# Nanobody variants against bacterial thioredoxin

The target was bacterial thioredoxin: MASEAVVEFTEENFEAEVMQADGPVLVDFWAPWCGPCRAIAPMIDQLASENSDKKVGKLNIDEAPGIAQKYGITGIPTLLVFKNGDVEHSFRGGNTTKAALQEALDASL

The starting nanobody, with residues numbered sequentially along each chain: QVQLVESGGGLVQAGGSLRLSCAASGFTLSNYDTAWFRRAPGKEREFVAAISADGSETWYTDSVKGRFTISRDHAKNTVSLQMNSLRPEDTAVYYCARLDYDRDTGPIYLGRYWGQGTRVTVSA

Predicted starting complex, target first:
């Protein structure tokens, strides 16, 4: 169960929640069958809770395949930081650190 | 040389059943998670089902739950997809995939090891 601070991004809300957001948005592209994705979920929960002034969320690639295709997601987990509708930072894999993600969010203010 | 070969596709009437098989060579299936994906004409590949390396967990996309069953046969080094109560929207080319991740970078690569696919056509 994801933290209440973690936003669930869908095909229906992606434009409003991500593309039109006033500040940086971190999107964790994941799937339920992905072990490394599940392993980083607690880190994503912590990051969301510690950054309530920013938007941190998850997008299930099985539920939103059009969005995953648009951003060329060929491996998961993939974490993208969006600013003003553009990808500012990209991270791939379960070895991504909380510190690196925090730095990317801070740099995109 | 890692190889995955799908078989068992064909034409079937709605409500019917098919069993797909995926023969693996060059690796041992019990060491990897494996999955079935499908691609309908004009669409991107979508996830269908997966089974964990030790067989203890399975995952299904919502539209196939209760109708499809993924299973493995260690002696034959195959993974199978039993498809029951087939619907026209199940029409697609079905692909078997090994779900790898690169320990140094950590992602599961969605397209690294795929078979050539087997066509399933479900007529109304």
């Amino acid at each position: 169960m994801a933290s209440e601070a973690v936003v669930e991004f869908t095909e229906e809300n992606f434009e409003a929640e991500v593309m039109q957001a006033d500040g940086p948005v971190l999107v964790d592209f994941w799937a339920p069958w992905c072990g490394p994705c599940r392993a980083i979920a607690p880190m994503i929960d912590q990051l969301a809770s510690e950054n309530s002034d920013k938007k941190v969320g998850k997008l299930n690639i099985d539920e939103a395949p059009g969005i995953a295709q648009k951003y060329g997601i060929t491996g998961i987990p993939t974490l993208l930081v969006f600013k003003n509708g553009d990808v500012e930072h990209s991270f791939r894999g379960g070895n991504t650190t909380k510190a690196a993600l925090q730095e990317a969010l801070d740099a995109s203010l | 040389q890692v190889q995955l070969v799908e078989s068992g596709g064909g034409l079937v009437q709605a409500g019917g059943s098919l069993r797909l098989s995926c023969a693996a060579s060059g690796f041992t299936l019990s060491n990897y998670d494996t999955a079935w994906f499908r691609r309908a004409p004009g669409k991107e590949r979508e996830f269908v089902a997966a089974i964990s390396a030790d067989g203890s967990e399975t995952w299904y996309t919502d539209s196939v739950k209760g109708r499809f069953t993924i299973s493995r046969d260690h002696a034959k080094n195959t993974v199978s997809l039993q498809m029951n109560s087939l619907r026209p929207e199940d029409t697609a080319v079905y692909y078997c995939a090994r779900l790898d991740y690169d320990r140094d970078t950590g992602p599961i690569y969605l397209g690294r090891y795929w078979g050539q696919g087997t066509r399933v056509t479900v007529s109304a």

All structures and binding effects here were computed, and experiments might show something different.

1. The first trial was Leu110Phe in the binder's CDR3, where the leucine lay against target Trp33 and Thr74 and shared a backbone hydrogen bond with Thr74. Predicted binding was unchanged, so the starting design remained the reference, the best design so far. The ring kept those contacts and reached target Ile61, Gly75 and Ile76, but the wider coverage brought no evident gain.

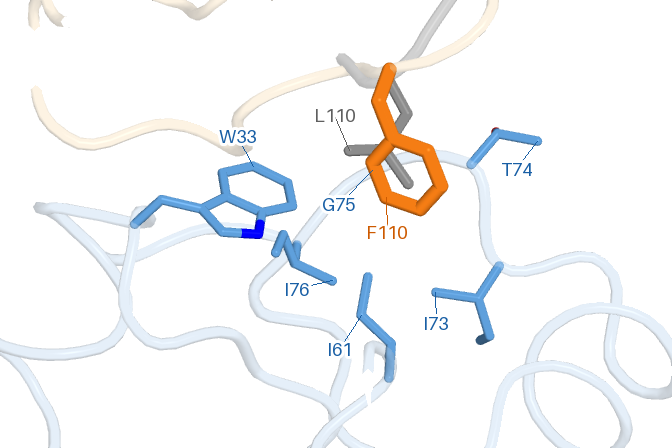
Leu110Phe, with the old side chain gray, the new one orange, and target Trp33, Ile61 and Ile73 to Ile76 blue. In every panel, a dashed line is a polar contact in that particular model; the text follows the consensus of the predictions, so the two can differ.

2. Asp104Leu replaced a CDR3 residue whose backbone hydrogen-bonded to target Asn95. The variant came out level with the reference in the prediction. The binder adopted a different pose, with Leu104 against target Thr74, Gly75 and Ile76, so this said little about leucine in the original arrangement.

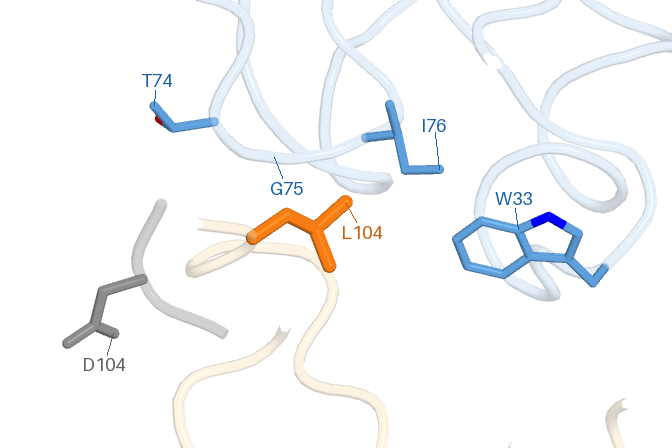
Asp104Leu, with the old binder laid onto the new pose, near target Trp33, Thr74, Gly75 and Ile76.

3. Pro107Ile changed a CDR3 proline resting on target Gly75, Ile76 and Gly93. Predicted binding was much stronger, and this became the reference. Isoleucine touched target Gly75, Arg92 and Gly93, while binder Thr105 gained a backbone hydrogen bond to target Gly94 and binder Glu44 lost contact with target Gln69. Removing proline's backbone constraint may have let the loop settle along the target.

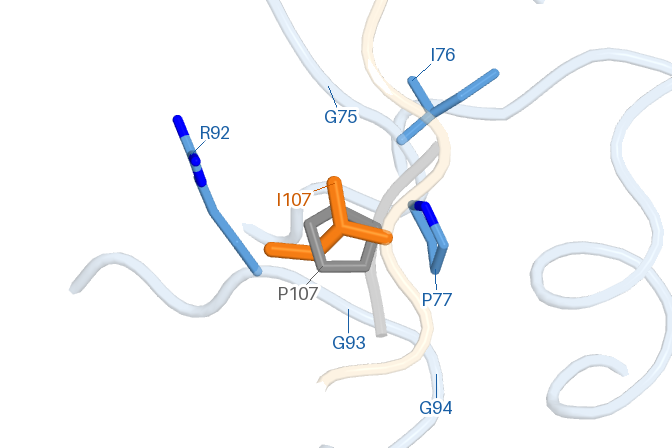
Pro107Ile beside target Gly75 to Pro77 and Arg92 to Gly94.

4. Trp59Tyr in CDR2 came with Gly106Glu in CDR3. The tryptophan had covered target Pro32 and Trp33, and the glycine had a backbone hydrogen bond to target Gly94. The pair left predicted binding about the same. Tyr59 kept that packing but hydrogen-bonded to target Arg38 in place of Pro32, and Glu106 added contact with target Gly94 and Asn95. One aromatic ring probably stood in for the other.

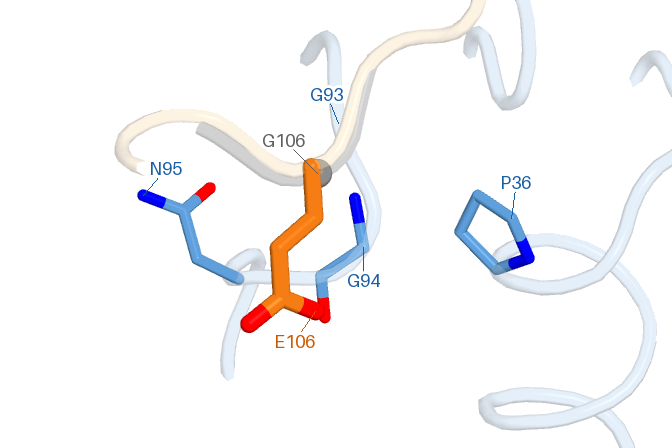
Gly106Glu near target Pro36, Gly93, Gly94 and Asn95.

5. Leu110Ser put a small polar residue where leucine touched target Trp33, Thr74 and Ile76. Predicted binding was reduced. Serine retained only the Trp33 contact and lost the backbone bond to Thr74, suggesting that this patch needed hydrophobic bulk.

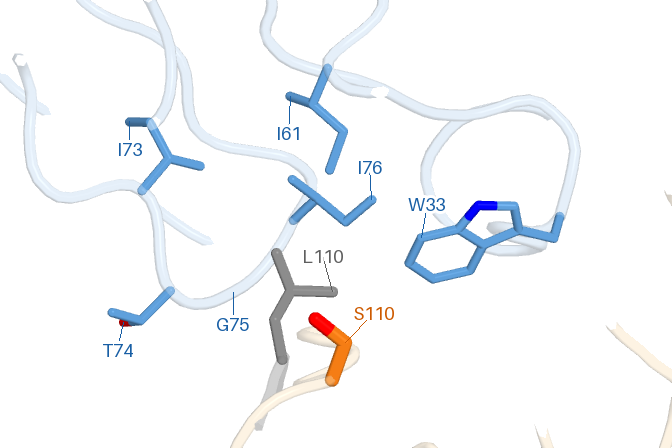
Leu110Ser among target Trp33, Ile61 and Ile73 to Ile76.

6. Tyr109Leu altered a CDR3 residue that only grazed target Thr74, Gly75 and Arg92. It came out behind in the prediction. Leucine was just as peripheral, and nearby binder residues even gained contacts, so the contacts did not explain the loss.

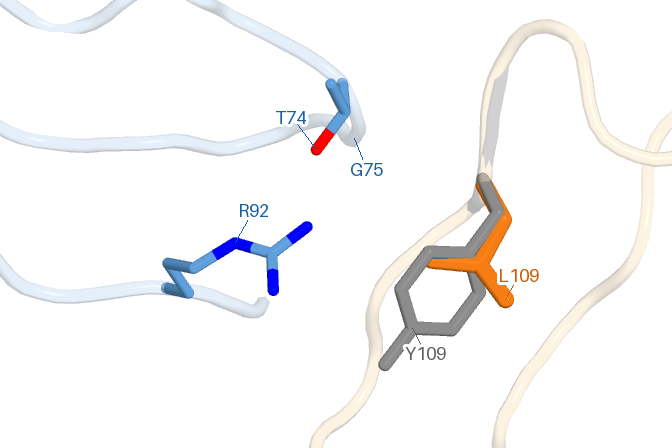
Tyr109Leu near target Thr74, Gly75 and Arg92.

7. Leu110Phe was tried again, now alongside Ile107, with the leucine touching target Trp33, Thr74 and Ile76. Predicted binding improved, and the replacement was carried forward. The ring kept the backbone bond and added target Ile61, Ile73 and Gly75, although binder Glu57 lost its salt bridge to target Arg38. Fuller packing probably helped, and the contrast with trial 1 suggested that the benefit depended on Ile107.

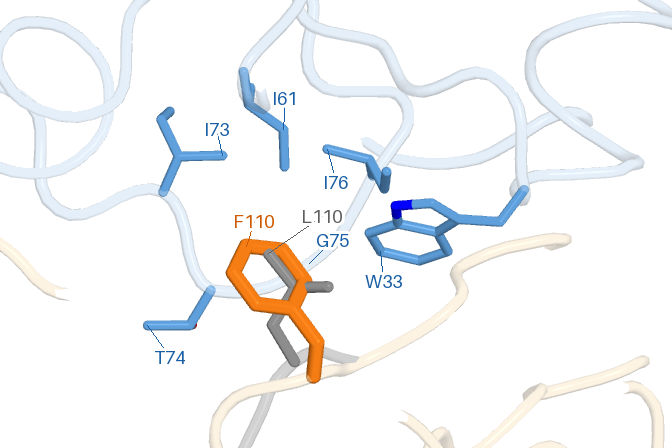
Leu110Phe among target Trp33, Ile61 and Ile73 to Ile76.

8. Tyr101Phe removed the hydroxyl from a CDR3 ring lying on target Pro36. There was no appreciable change in predicted binding. Phenylalanine made the same contact, so the hydroxyl seemed dispensable.

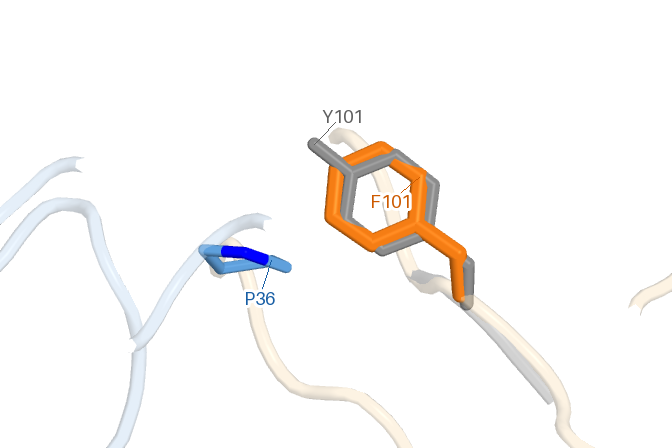
Tyr101Phe beside target Pro36.

9. Tyr109Ser shortened the side chain at the fringe of target Thr74, Gly75 and Arg92. Predicted binding held steady. Serine still brushed Thr74 and Gly75, which argued against loss of the aromatic ring as the explanation for trial 6.

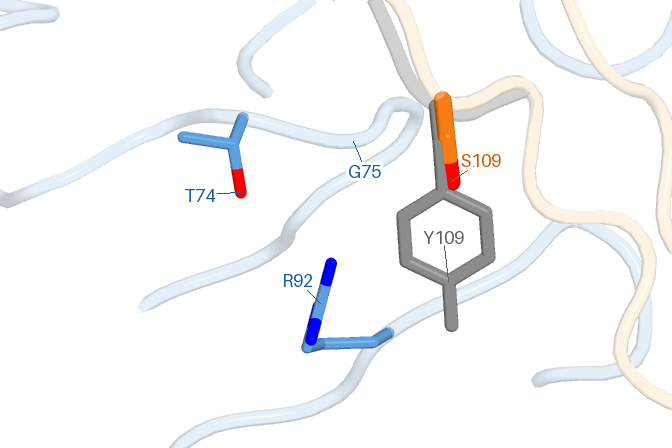
Tyr109Ser near target Thr74, Gly75 and Arg92.

10. Ala50Met and Phe110Trp enlarged two side chains. The CDR2 alanine had scarcely reached target Trp33, while the phenylalanine spanned target Trp33, Ile61 and Ile73 to Ile76. Predicted binding was weaker. Met50 met Trp33, but Trp110 lost Ile73 and the backbone bond to Thr74. Crowding was plausible, though either replacement could have been responsible.

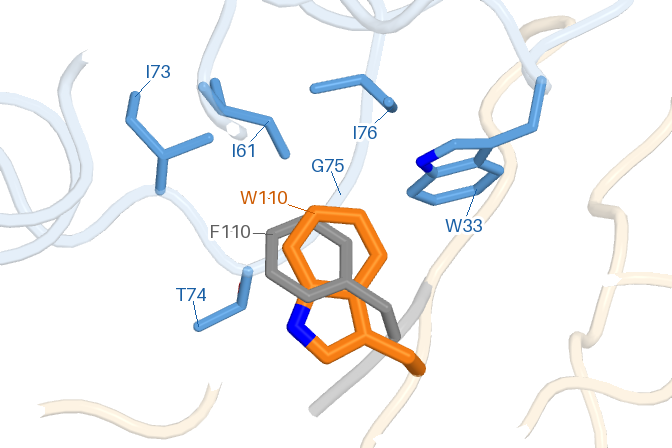
Phe110Trp among target Trp33, Ile61 and Ile73 to Ile76.

11. Gly111Ala added a methyl group where CDR3 made only glancing contact with target Thr74. In the prediction it tied with the reference. Alanine rested against Thr74, apparently too small an addition to matter.

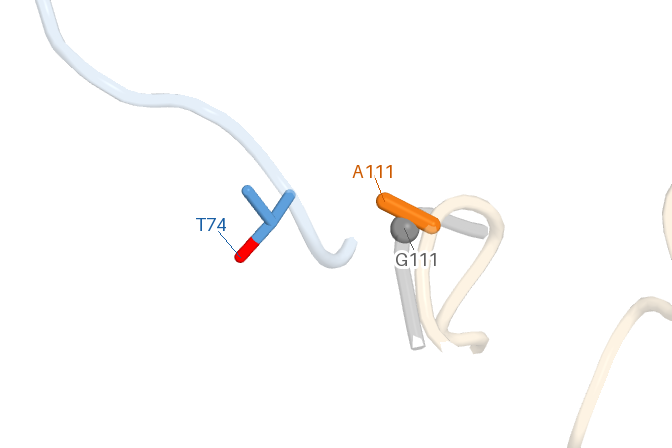
Gly111Ala beside target Thr74.

12. Asp104Gly was paired with Phe110Leu, changing a backbone partner of target Asn95 and the ring lying between target Trp33 and Ile73 to Ile76. Together they reduced predicted binding. Glycine kept the Asn95 bond, whereas leucine lost target Ile73 and Gly75. Trial 7 pointed to the missing ring as the likelier cause, although the glycine was not tested alone.

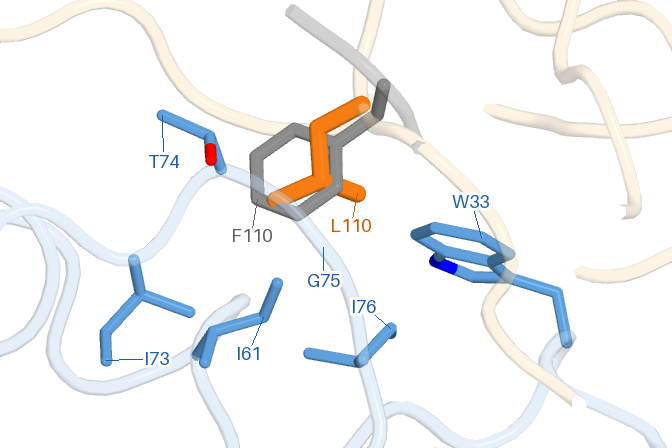
Phe110Leu among target Trp33, Ile61 and Ile73 to Ile76.

13. Leu99Val shortened a CDR3 side chain in contact with target Trp33. This variant fell far behind in the prediction. Valine still touched Trp33, but binder Phe110 lost target Ile73, and binder Glu44 lost target Gly66 and Gln69. The shorter, β-branched residue may have altered how the binder sat, though these shifts hardly accounted for so large a drop.

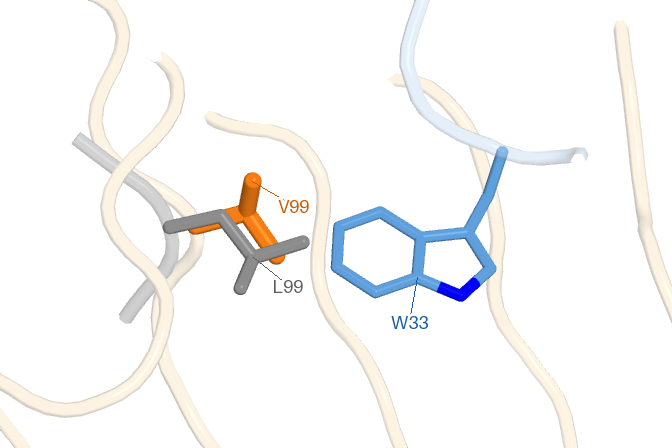
Leu99Val beside target Trp33.

14. Trp59Leu exchanged the ring over target Pro32 and Trp33 for an aliphatic side chain. Predicted binding was much weaker. Leucine reached Trp33 but no longer Pro32. Since tyrosine had kept both contacts in trial 4, a broad aromatic face was probably what this surface required.

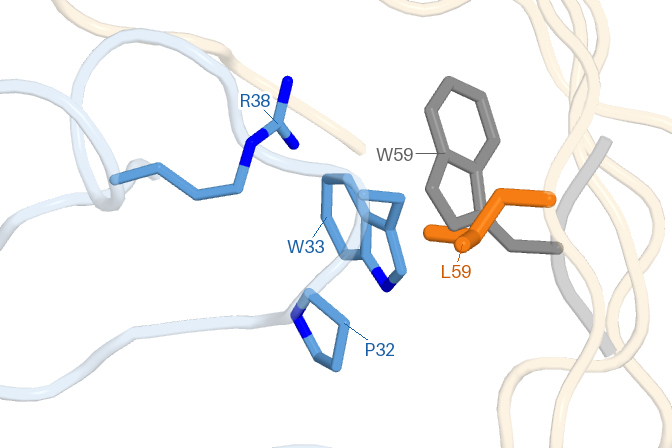
Trp59Leu near target Pro32, Trp33 and Arg38.

15. Ile108Leu and Gly111Glu were made together in CDR3. The isoleucine had lain on target Cys34 and Pro36, with a backbone bond to target Ile76, and the glycine had skimmed target Thr74. The pair came out ahead in the prediction and became the reference. Leu108 additionally reached target Trp33, Glu111 leaned on Thr74, and the salt bridge from binder Glu57 to target Arg38 returned. Closer packing may have helped, but neither replacement could be credited alone.

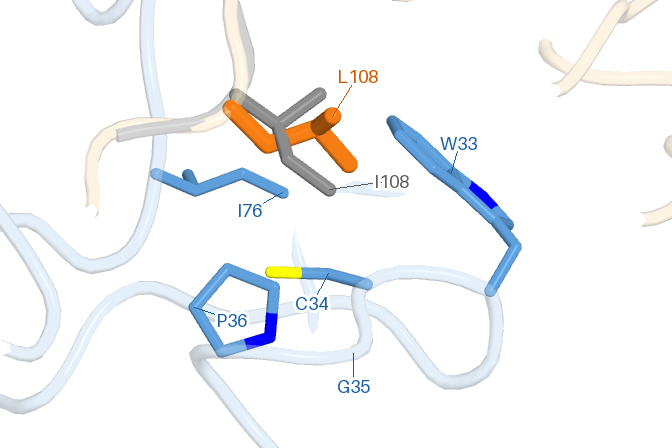
Ile108Leu beside target Trp33 to Pro36 and Ile76.

16. Thr105Leu accompanied Tyr109Trp. The threonine's backbone had bonded to target Gly94 and Asn95, and the tyrosine had grazed target Thr74, Gly75 and Arg92. Predicted binding was essentially unchanged. Leu105 kept the backbone bonds, and Trp109 made firmer contact with the residues tyrosine had grazed. Loss of the binder's salt bridge to target Arg38 may have offset any gain.

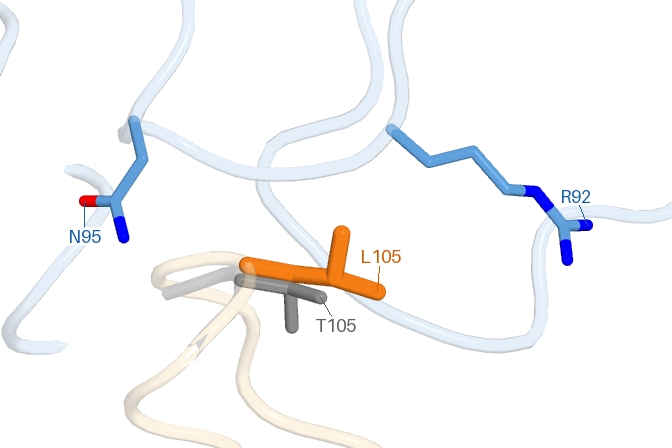
Thr105Leu near target Arg92 and Asn95.

17. Gly106Tyr and Phe110Thr changed a backbone partner of target Gly94 and the ring covering target Trp33, Ile61 and Ile73 to Ile76. Predicted binding was sharply reduced. Tyr106 added contact with target Gly94 and Asn95, but binder Arg103 and Asp104 lost their bonds to Asn95. Thr110 hydrogen-bonded to Thr74 yet packed only against Trp33. The lost hydrophobic coverage echoed trial 5, though the tyrosine may also have contributed.

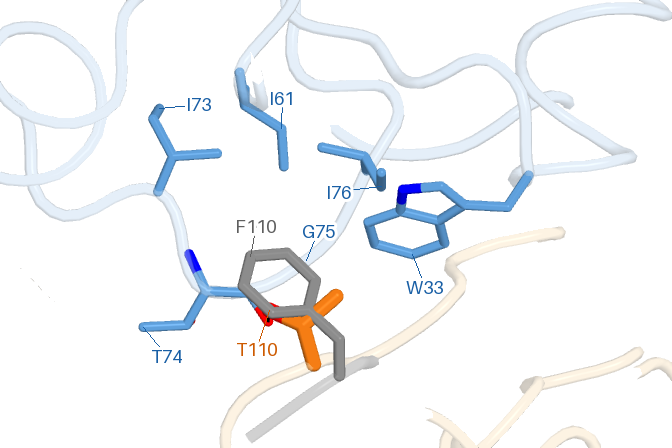
Phe110Thr among target Trp33, Ile61 and Ile73 to Ile76.

18. Asp104Phe placed a ring at a position that met target Asn95 through its backbone. The prediction put it level with the reference. The hydrogen bond persisted and the ring found no packing partner, so the side chain appeared to matter little.

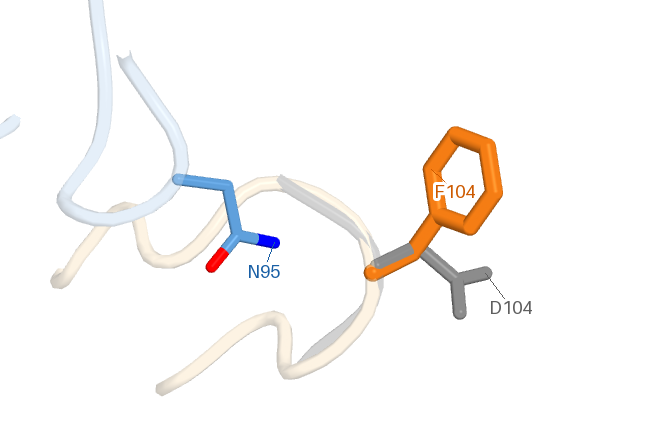
Asp104Phe near target Asn95.

19. Arg103Asn removed the charge from the adjacent CDR3 residue, also backbone-bonded to target Asn95. Predicted binding stayed about the same. Asparagine preserved that bond, as might be expected of a main-chain interaction.

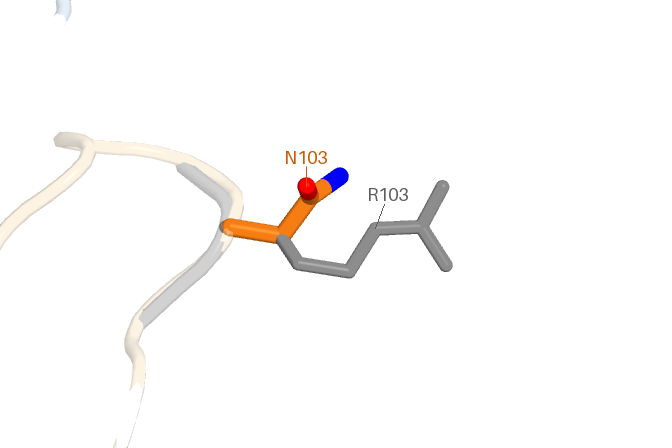
Arg103Asn, with no target residue close enough to be drawn.

The best design overall came from trial 15. It carried Pro107Ile, Ile108Leu, Leu110Phe and Gly111Glu, and its predicted binding was far stronger than that of the starting design, with a confidently modelled interface.

Its sequence was: QVQLVESGGGLVQAGGSLRLSCAASGFTLSNYDTAWFRRAPGKEREFVAAISADGSETWYTDSVKGRFTISRDHAKNTVSLQMNSLRPEDTAVYYCARLDYDRDTGILYFERYWGQGTRVTVSA

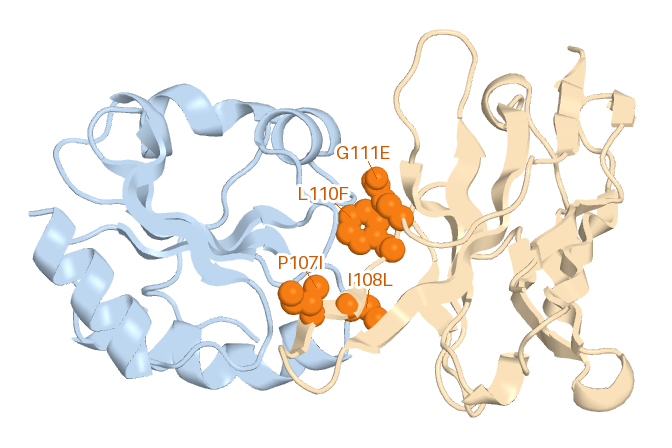
The final complex, with the target pale blue, the binder pale orange and the side chains that differ from the start as orange spheres.

The predictions favored a binder that surrounded target Trp33 with hydrophobic side chains: framework Phe37 and Phe47, an aromatic ring at 59 that also covered target Pro32, and leucines at 99 and 108, the latter tested only together with Glu111. They also favored isoleucine over proline at binder position 107 and, with that in place, phenylalanine at 110 to span target Trp33, Ile61 and Ile73 to Ile76. Backbone hydrogen bonds tied CDR3 to target Thr74, Ile76, Gly94 and Asn95, and binder positions 103 to 105 tolerated quite different side chains.

The binder replacements to avoid, by these predictions, were valine at 99, leucine at 59 or 109, and small polar residues at 110. Tryptophan at 110 was also disfavored, at least alongside Met50.